Student: How does a small helical binder grip a site where oily and aromatic side chains lie among charged ones, covering the first without stranding the second? The target is a putative pyridoxamine 5'-phosphate oxidase domain protein from an uncultured Spirochaetota bacterium.

Target: MRRGEREVRDKEALRDIIRSCDVCRVAFCTDSAPYIVPLSFGFSWDENLELYFHCALEGRKIDLMRSCDLVGFEMDSGQDLIKHEIACKWSTQYKSVIGAGRLRLIDDHEKKILYLNRIMEHYGYEGPGVYDPAVLRRTAVLRLDVTELSGKEKR

Starting 88-residue minibinder: MSKREFRRLVRRARRRYRRVVRRILREHRESGESEEELREKAVDAVFKIAEKFEPEIRKEVGPAIAGAIAFFLKNILMSDVNKLLEQQ

Predicted complex (target, then binder):
């Protein structure tokens, strides 16, 4: 662990970090280098952390998850360059989480709506939204059931 | 991105593209197409609008946020479509 960096173990602190992030970078398994996709997300965390994504019905990420549903992820926020008149004393602030879990395609109509609401709420919506059936039919919803999670922050 | 900025970007896109949707519906209604045909054309138009819009807004907000905005735009424009179809 680098200068000023510390692990975040507290569930409420981890939840606050996740809430403050805008982008989740998901890493998919391949036969070669991992395929990394930056996605908008939503989440809920009762007993277990669940992350929610939406995407087109077809595409590389859909194909890759059908082959191997294990993914890694990263998200971060609060990255600020802390300037100093002496160059070697410049530093950064940040908060991040890194984790892994299994990604599932959600076909259940009611669950799709619930998870889409979590995504939209993350970006500024309050309460359940109403989605047009034609848009829902052409939208894939993914749930990541998180099994590994660690957080870090640097003041 | 702030929730306020997200909503502002969606509203800006809606204003621009709502006029396109209205024009398409009027043109097809004048040609005598059924309500079902009108709705299918509107759905296709909304998706084509989002496909054009998403790369444009990506330059401002990056790919993840652009996807979220484009998704919301599709739903808002479909809300506009449904209102126009109810007016007959």
């Amino acid at each position: 662990m680098r200068r000023g960096e510390r692990e975040v173990r507290d569930k409420e602190a981890l939840r606050d970090i996740i809430r403050s992030c805008d982008v989740c970078r998901v890493a998919f398994c391949t036969d070669s280098a991992p395929y990394i996709v930056p996605l908008s997300f939503g989440f809920s965390w009762d007993e277990n952390l669940e992350l929610y994504f939406h995407c087109a019905l077809e595409g590389r990420k859909i194909d890759l998850m059908r082959s191997c549903d294990l993914v890694g992820f990263e998200m971060d926020s609060g990255q600020d360059l802390i300037k100093h008149e002496i160059a070697c004393k410049w530093s950064t602030q940040y908060k991040s989480v890194i984790g892994a879990g299994r990604l599932r395609l959600i076909d259940d109509h009611e669950k799709k709506i619930l998870y889409l609401n979590r995504i939209m709420e993350h970006y500024g919506y309050e309460g359940p939204g109403v989605y047009d059936p034609a848009v829902l039919r052409r939208t894939a919803v993914l749930r990541l059931d998180v099994t590994e999670l660690s957080g870090k922050e640097k003041r | 991105m702030s929730k306020r900025e997200f909503r502002r970007l969606v509203r800006r896109a809606r204003r621009r593209y709502r006029r396109v949707v209205r024009r398409i519906l009027r043109e097809h209604r004048e040609s005598g197409e059924s309500e079902e045909e009108l709705r299918e054309k509107a759905v296709d138009a909304v998706f084509k609008i989002a496909e054009k819009f998403e790369p444009e807004i990506r330059k401002e907000v990056g790919p993840a946020i652009a996807g979220a905005i484009a998704f919301f735009l599709k739903n808002i424009l479909m809300s506009d479509v449904n209102k126009l179809l109810e007016q007959q």

Tutor: We can compare substitutions in the binder, each made on the current lead. All structures and outcomes here are computed predictions, untested by experiment.

Student: What about F6A/A64V? F6 rests on target Y123, and A64 against target V23 and L39.

Tutor: This scores far below the starting design. A6 loses the tyrosine, while V64 adds target P38 and S40. Lost aromatic contact or crowding at 64 could be responsible.

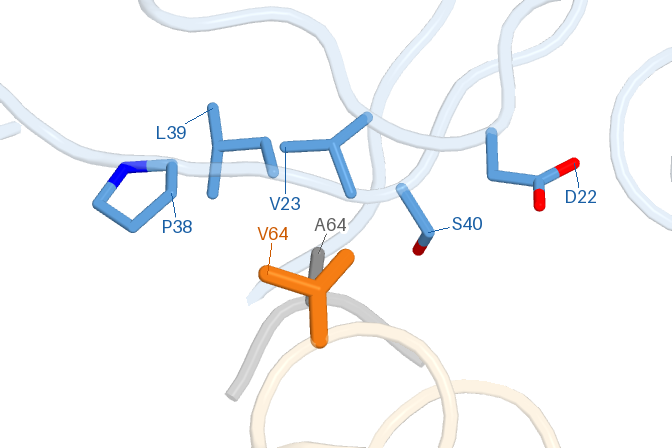
A64V by target D22, V23, P38, L39 and S40, with the old side chain gray, the new orange and the target blue. Each close-up shows one of several predicted models, with close polar atoms joined by dashes; the text goes by what most predictions agree on, which may be fewer bonds.

Student: And F6L alone, replacing that ring against target Y123?

Tutor: It is predicted to be tolerated, leaving the lead unchanged. Leucine still reaches Y123, so a medium hydrophobic side chain seems sufficient.

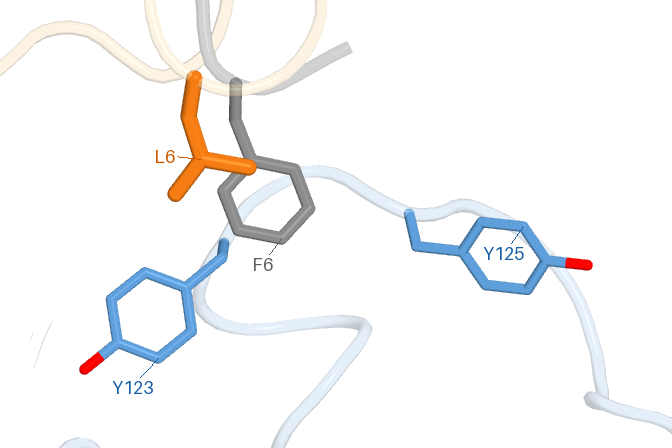
F6L by target Y123 and Y125.

Student: M1K/A64M? M1's backbone hydrogen-bonds to target D22, and A64 touches target V23 and L39.

Tutor: The pair is predicted to be very damaging. K1 makes no lasting contact. M64 meets target D22, V23, Y123 and S40, but binder I65 loses Y123, suggesting that methionine displaces its neighbor.

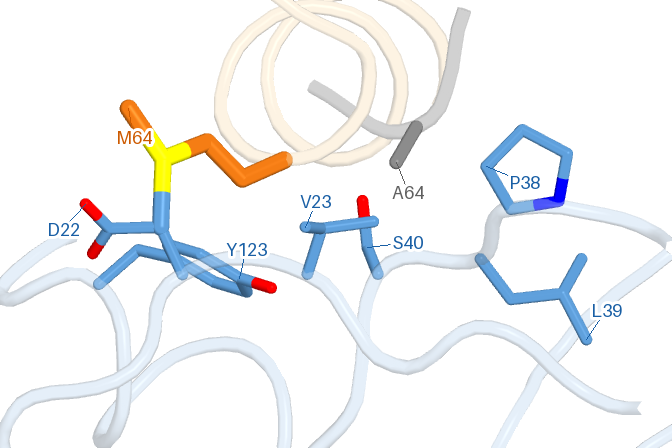
A64M by target D22, V23, P38, L39, S40 and Y123.

Student: D44E/G67D? D44 forms a salt bridge with target R138, and G67 grazes target H54.

Tutor: This variant scores above the start and becomes the current lead. E44 has no stable partner and D67 only brushes H54, so the contacts don't explain the gain or assign credit.

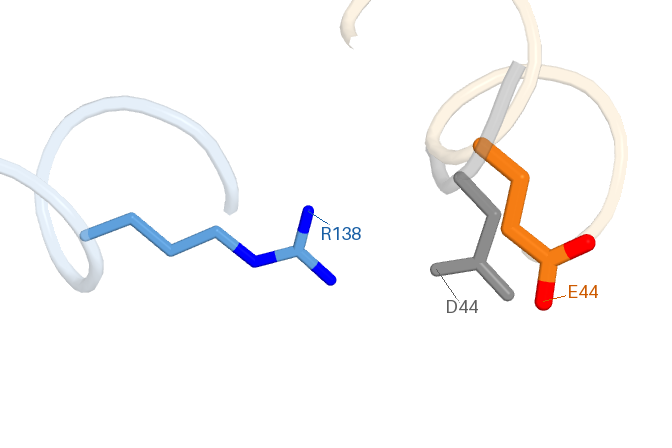
D44E by target R138.

Student: K3V/A64Y? K3 lies along target Y123 and G124, and A64 now touches target V23, P38 and L39.

Tutor: It scores far below the current lead. V3 meets target E126 and Y64 spreads to target D22, S40 and Y123, while binder M1 and R7 lose hydrogen bonds. Bulk at 64 may disturb the surrounding fit.

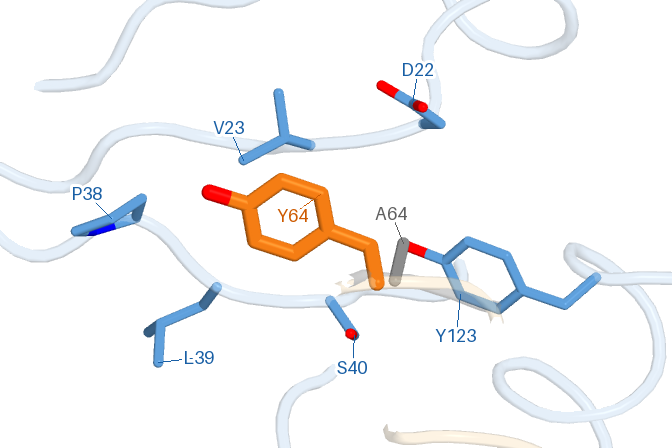
A64Y by target D22, V23, P38, L39, S40 and Y123, with the old binder overlaid on the new pose.

Student: R16K/I65K? R16 has no regular target partner, while I65 touches target D22, V23 and Y123.

Tutor: The two score level with the lead, which stays. K16 remains free, and K65 forms a salt bridge with D22 while its carbon chain lies against Y123. Hydrogen bonds lost from binder M1 and R7 may offset that bridge.

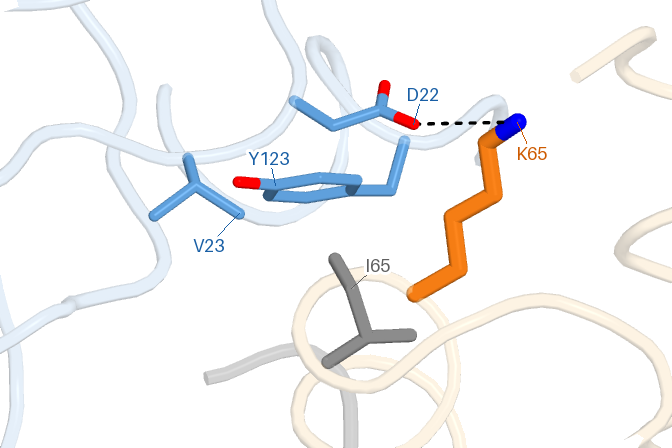
I65K by target D22, V23 and Y123.

Student: E54Q, where the glutamate makes no lasting target contact?

Tutor: Removing that charge is predicted to be tolerated, without gain. Glutamine also stays clear of the target, which probably explains the indifference.

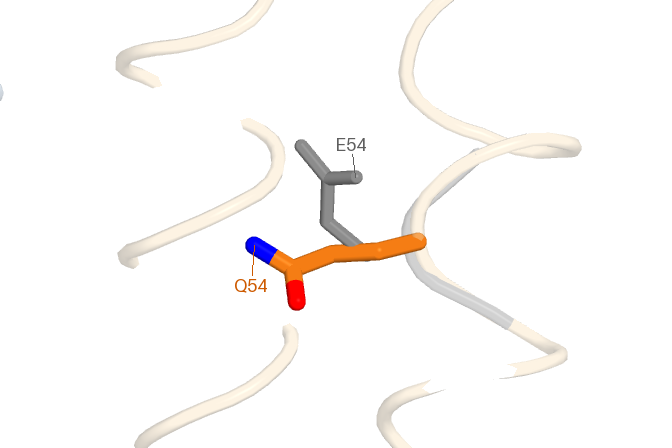
E54Q, with no target residue near enough to show.

Student: F47I/N75Y? F47 sits against target V135 and R138, and N75 against target Y131 and V135.

Tutor: Together they are predicted to be damaging. Y75 adds target M120, but I47 keeps only R138, and binder F71 also leaves V135. Poorer coverage of that valine is a plausible cost.

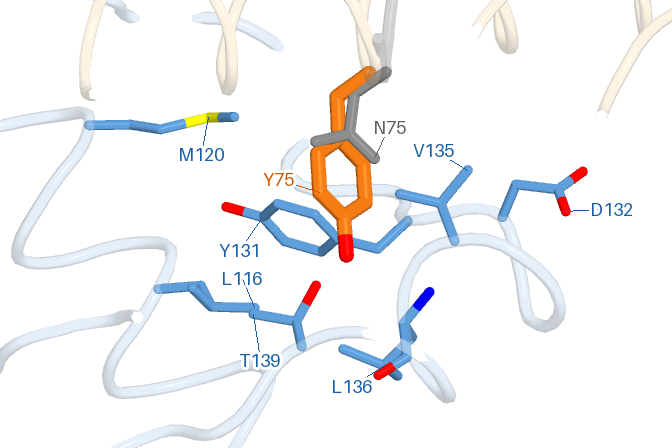
N75Y by target L116, M120, Y131, D132, V135, L136 and T139.

Student: F6W, enlarging the ring that meets target Y123?

Tutor: Tryptophan scores below the lead. It still touches Y123, but binder M1 loses its hydrogen bond to target D22, and binder I65 leaves target V23. The larger ring may nudge nearby residues out of place.

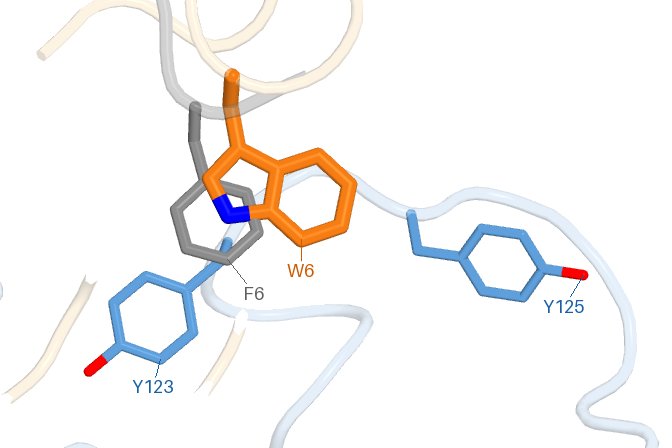
F6W by target Y123 and Y125.

Student: F6L/F47Q? The old rings cover target Y123 and target V135 and R138, respectively.

Tutor: This is predicted to be damaging. L6 only skims target Y125, and Q47 hardly reaches R138. Since F6L was tolerated in the starting design, suspicion falls on 47, where a flat ring suits both valine and arginine.

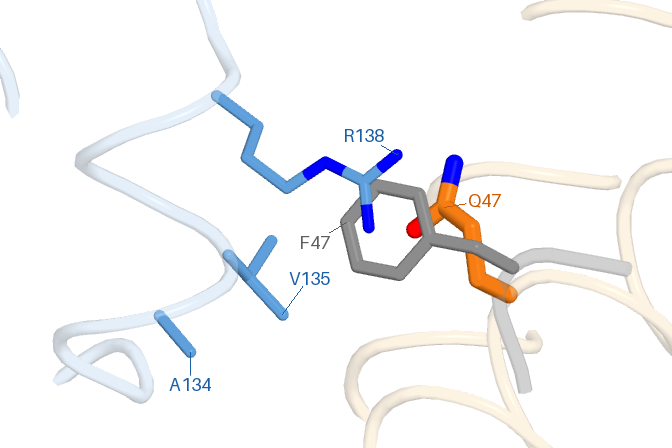
F47Q by target A134, V135 and R138.

Student: I65M/F71M? I65 touches target D22, V23 and Y123, while F71 nestles among target H54, L116, Y131, V135 and T139.

Tutor: That variant scores far below the lead. M65 loses V23, and M71 loses Y131. A flexible chain may fill the pocket at 71 less well than a ring, though either substitution could contribute.

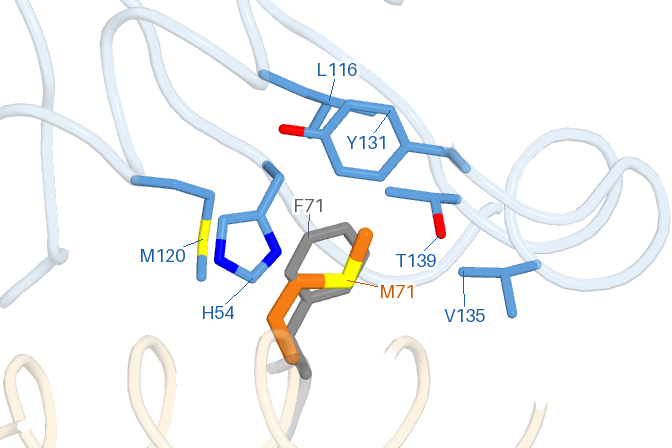
F71M by target H54, L116, M120, Y131, V135 and T139.

Student: A64G, removing the methyl that touches target V23, P38 and L39?

Tutor: It is predicted to be advantageous, and the new lead carries D44E/A64G/G67D. The pose shifts: G64's backbone hydrogen-bonds to target D22, binder P63 meets target V23, and binder V43 reaches target R138. Without a side chain, the helix can apparently settle closer.

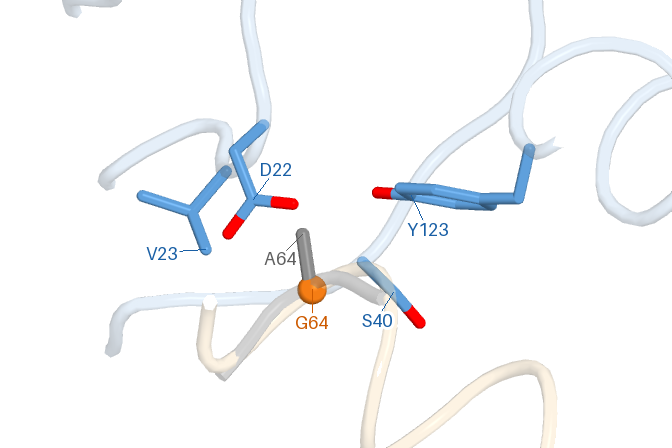
A64G by target D22, V23, S40 and Y123, with the old binder overlaid on the new pose.

Student: E44A/I65F? E44 has no stable partner, and I65 touches target Y123 while its backbone bonds to target D22.

Tutor: The pair scores below the current lead. A44 stays free and F65 keeps both interactions, while binder V43 loses target A134. These small differences leave the cause unclear.

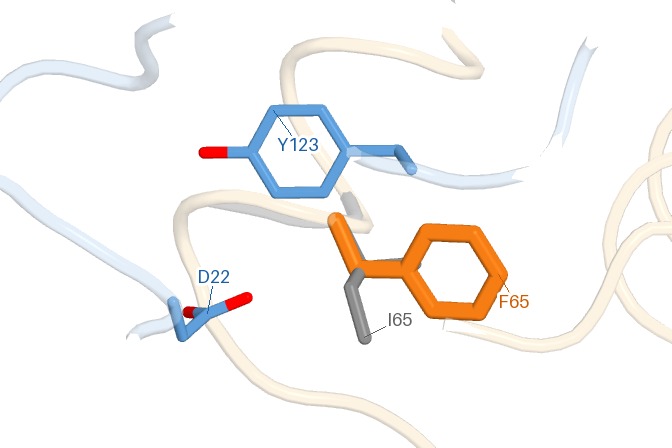
I65F by target D22 and Y123.

Student: M78N, where methionine leans against target D132?

Tutor: That single substitution is predicted to be strongly damaging. N78 still touches D132, so the contacts offer little explanation. Methionine's longer nonpolar chain, or its greater helix propensity, may matter.

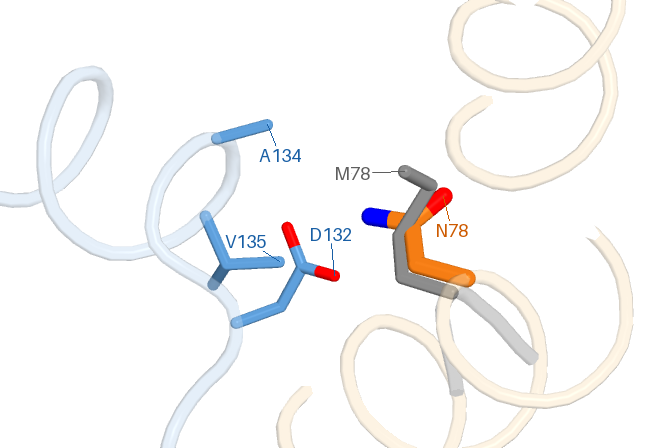
M78N by target D132, A134 and V135.

Student: G62Y/F71L? G62, in a loop, grazes target D22. F71 contacts target H54, L116, M120, Y131, V135 and T139.

Tutor: It scores far below the lead, and the predicted placement is too uncertain to read contacts from. Tyrosine might strain the loop, or leucine might underfill the pocket.

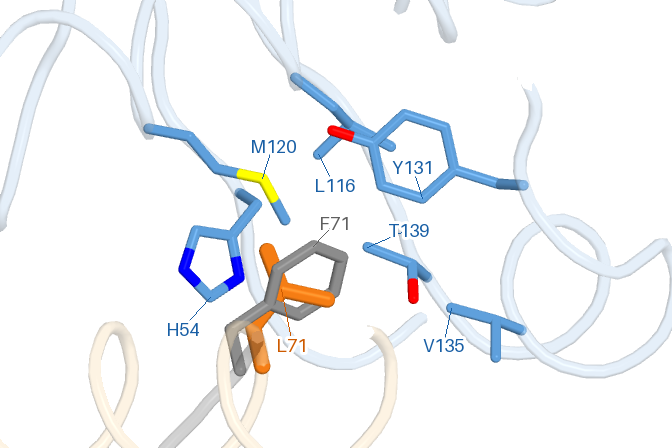
F71L by target H54, L116, M120, Y131, V135 and T139.

Student: G64I, at the glycine whose backbone bonds to target D22?

Tutor: Isoleucine is predicted to be severely damaging. It touches target V23, P38, L39 and S40, but the D22 bond goes, as do the contacts that binder P63 and V43 gained with glycine. This lone substitution supports the inference that bulk here props the helix away.

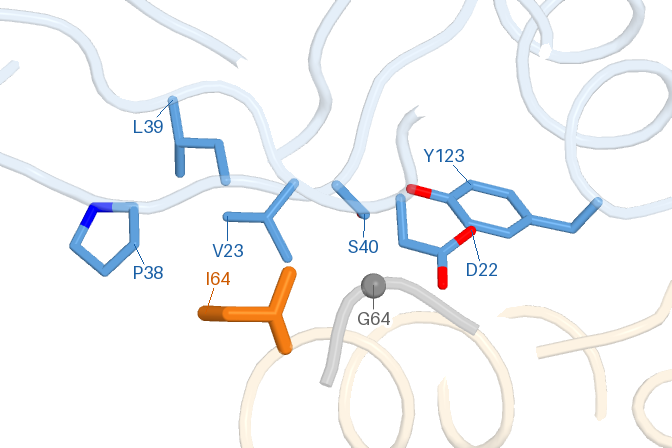
G64I by target D22, V23, P38, L39, S40 and Y123.

Student: E33D/I65K? E33 is a loop residue without a target partner, and I65 meets target Y123 and, through its backbone, target D22.

Tutor: They score about the same as the lead and are not kept. D33 stays free, and K65 preserves both interactions, presumably because the backbone bond needs no particular side chain and lysine's stem can cover tyrosine.

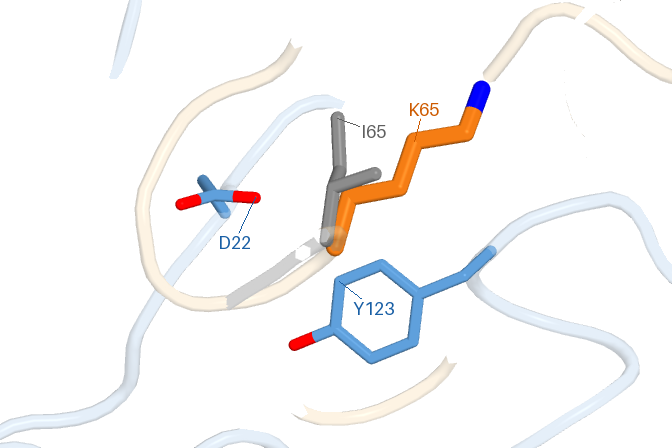
I65K by target D22 and Y123.

Student: A68V/Q87A? A68 touches target Y123, and Q87 makes no consistent contact.

Tutor: Both together are predicted to be tolerated, so the lead stands. A87 remains free. V68 adds target M120, but binder F71 loses it and binder F6 loses Y123, so valine seems merely to redistribute the packing.

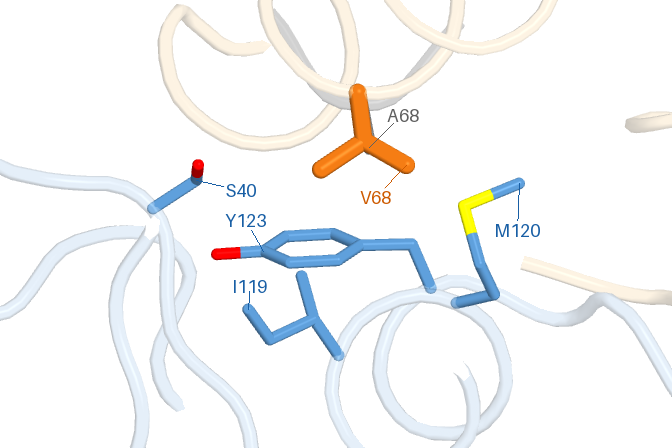
A68V by target S40, I119, M120 and Y123.

Student: Which design comes out best overall?

Tutor: The one carrying D44E/A64G/G67D, which scores far above the start and has a confidently predicted interface: MSKREFRRLVRRARRRYRRVVRRILREHRESGESEEELREKAVEAVFKIAEKFEPEIRKEVGPGIADAIAFFLKNILMSDVNKLLEQQ

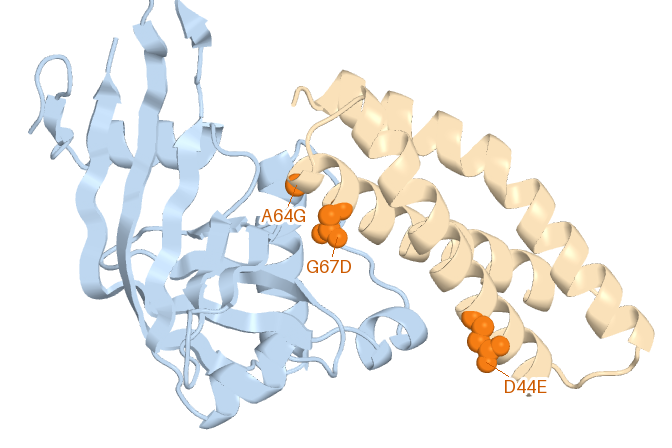
The final complex, with the target pale blue, the binder pale orange and the changed side chains as orange spheres.

Student: So what does this target want from a binder?

Tutor: The predictions favor a closely seated third helix. Glycine at 64 lets the backbone at 64 and 65 hydrogen-bond to target D22, and in the final model binder D67 bonds to target S40 and H54. Binder F71 fills the pocket around target L116, M120, Y131 and V135, flanked by F72 and N75, while F47 covers target V135 and R138. Phenylalanine looks safest at 47 and 71, though neither was changed alone.

Position 6 favors phenylalanine or leucine against target Y123, 65 accepts isoleucine or lysine, and 68 takes alanine or valine. At the rim, binder K3 and E40 pair with target E126 and R138, and M78 and N82 meet target D132. The predictions argue against tryptophan at 6, asparagine at 78 and, most consistently, bulk at 64, even when it adds contacts.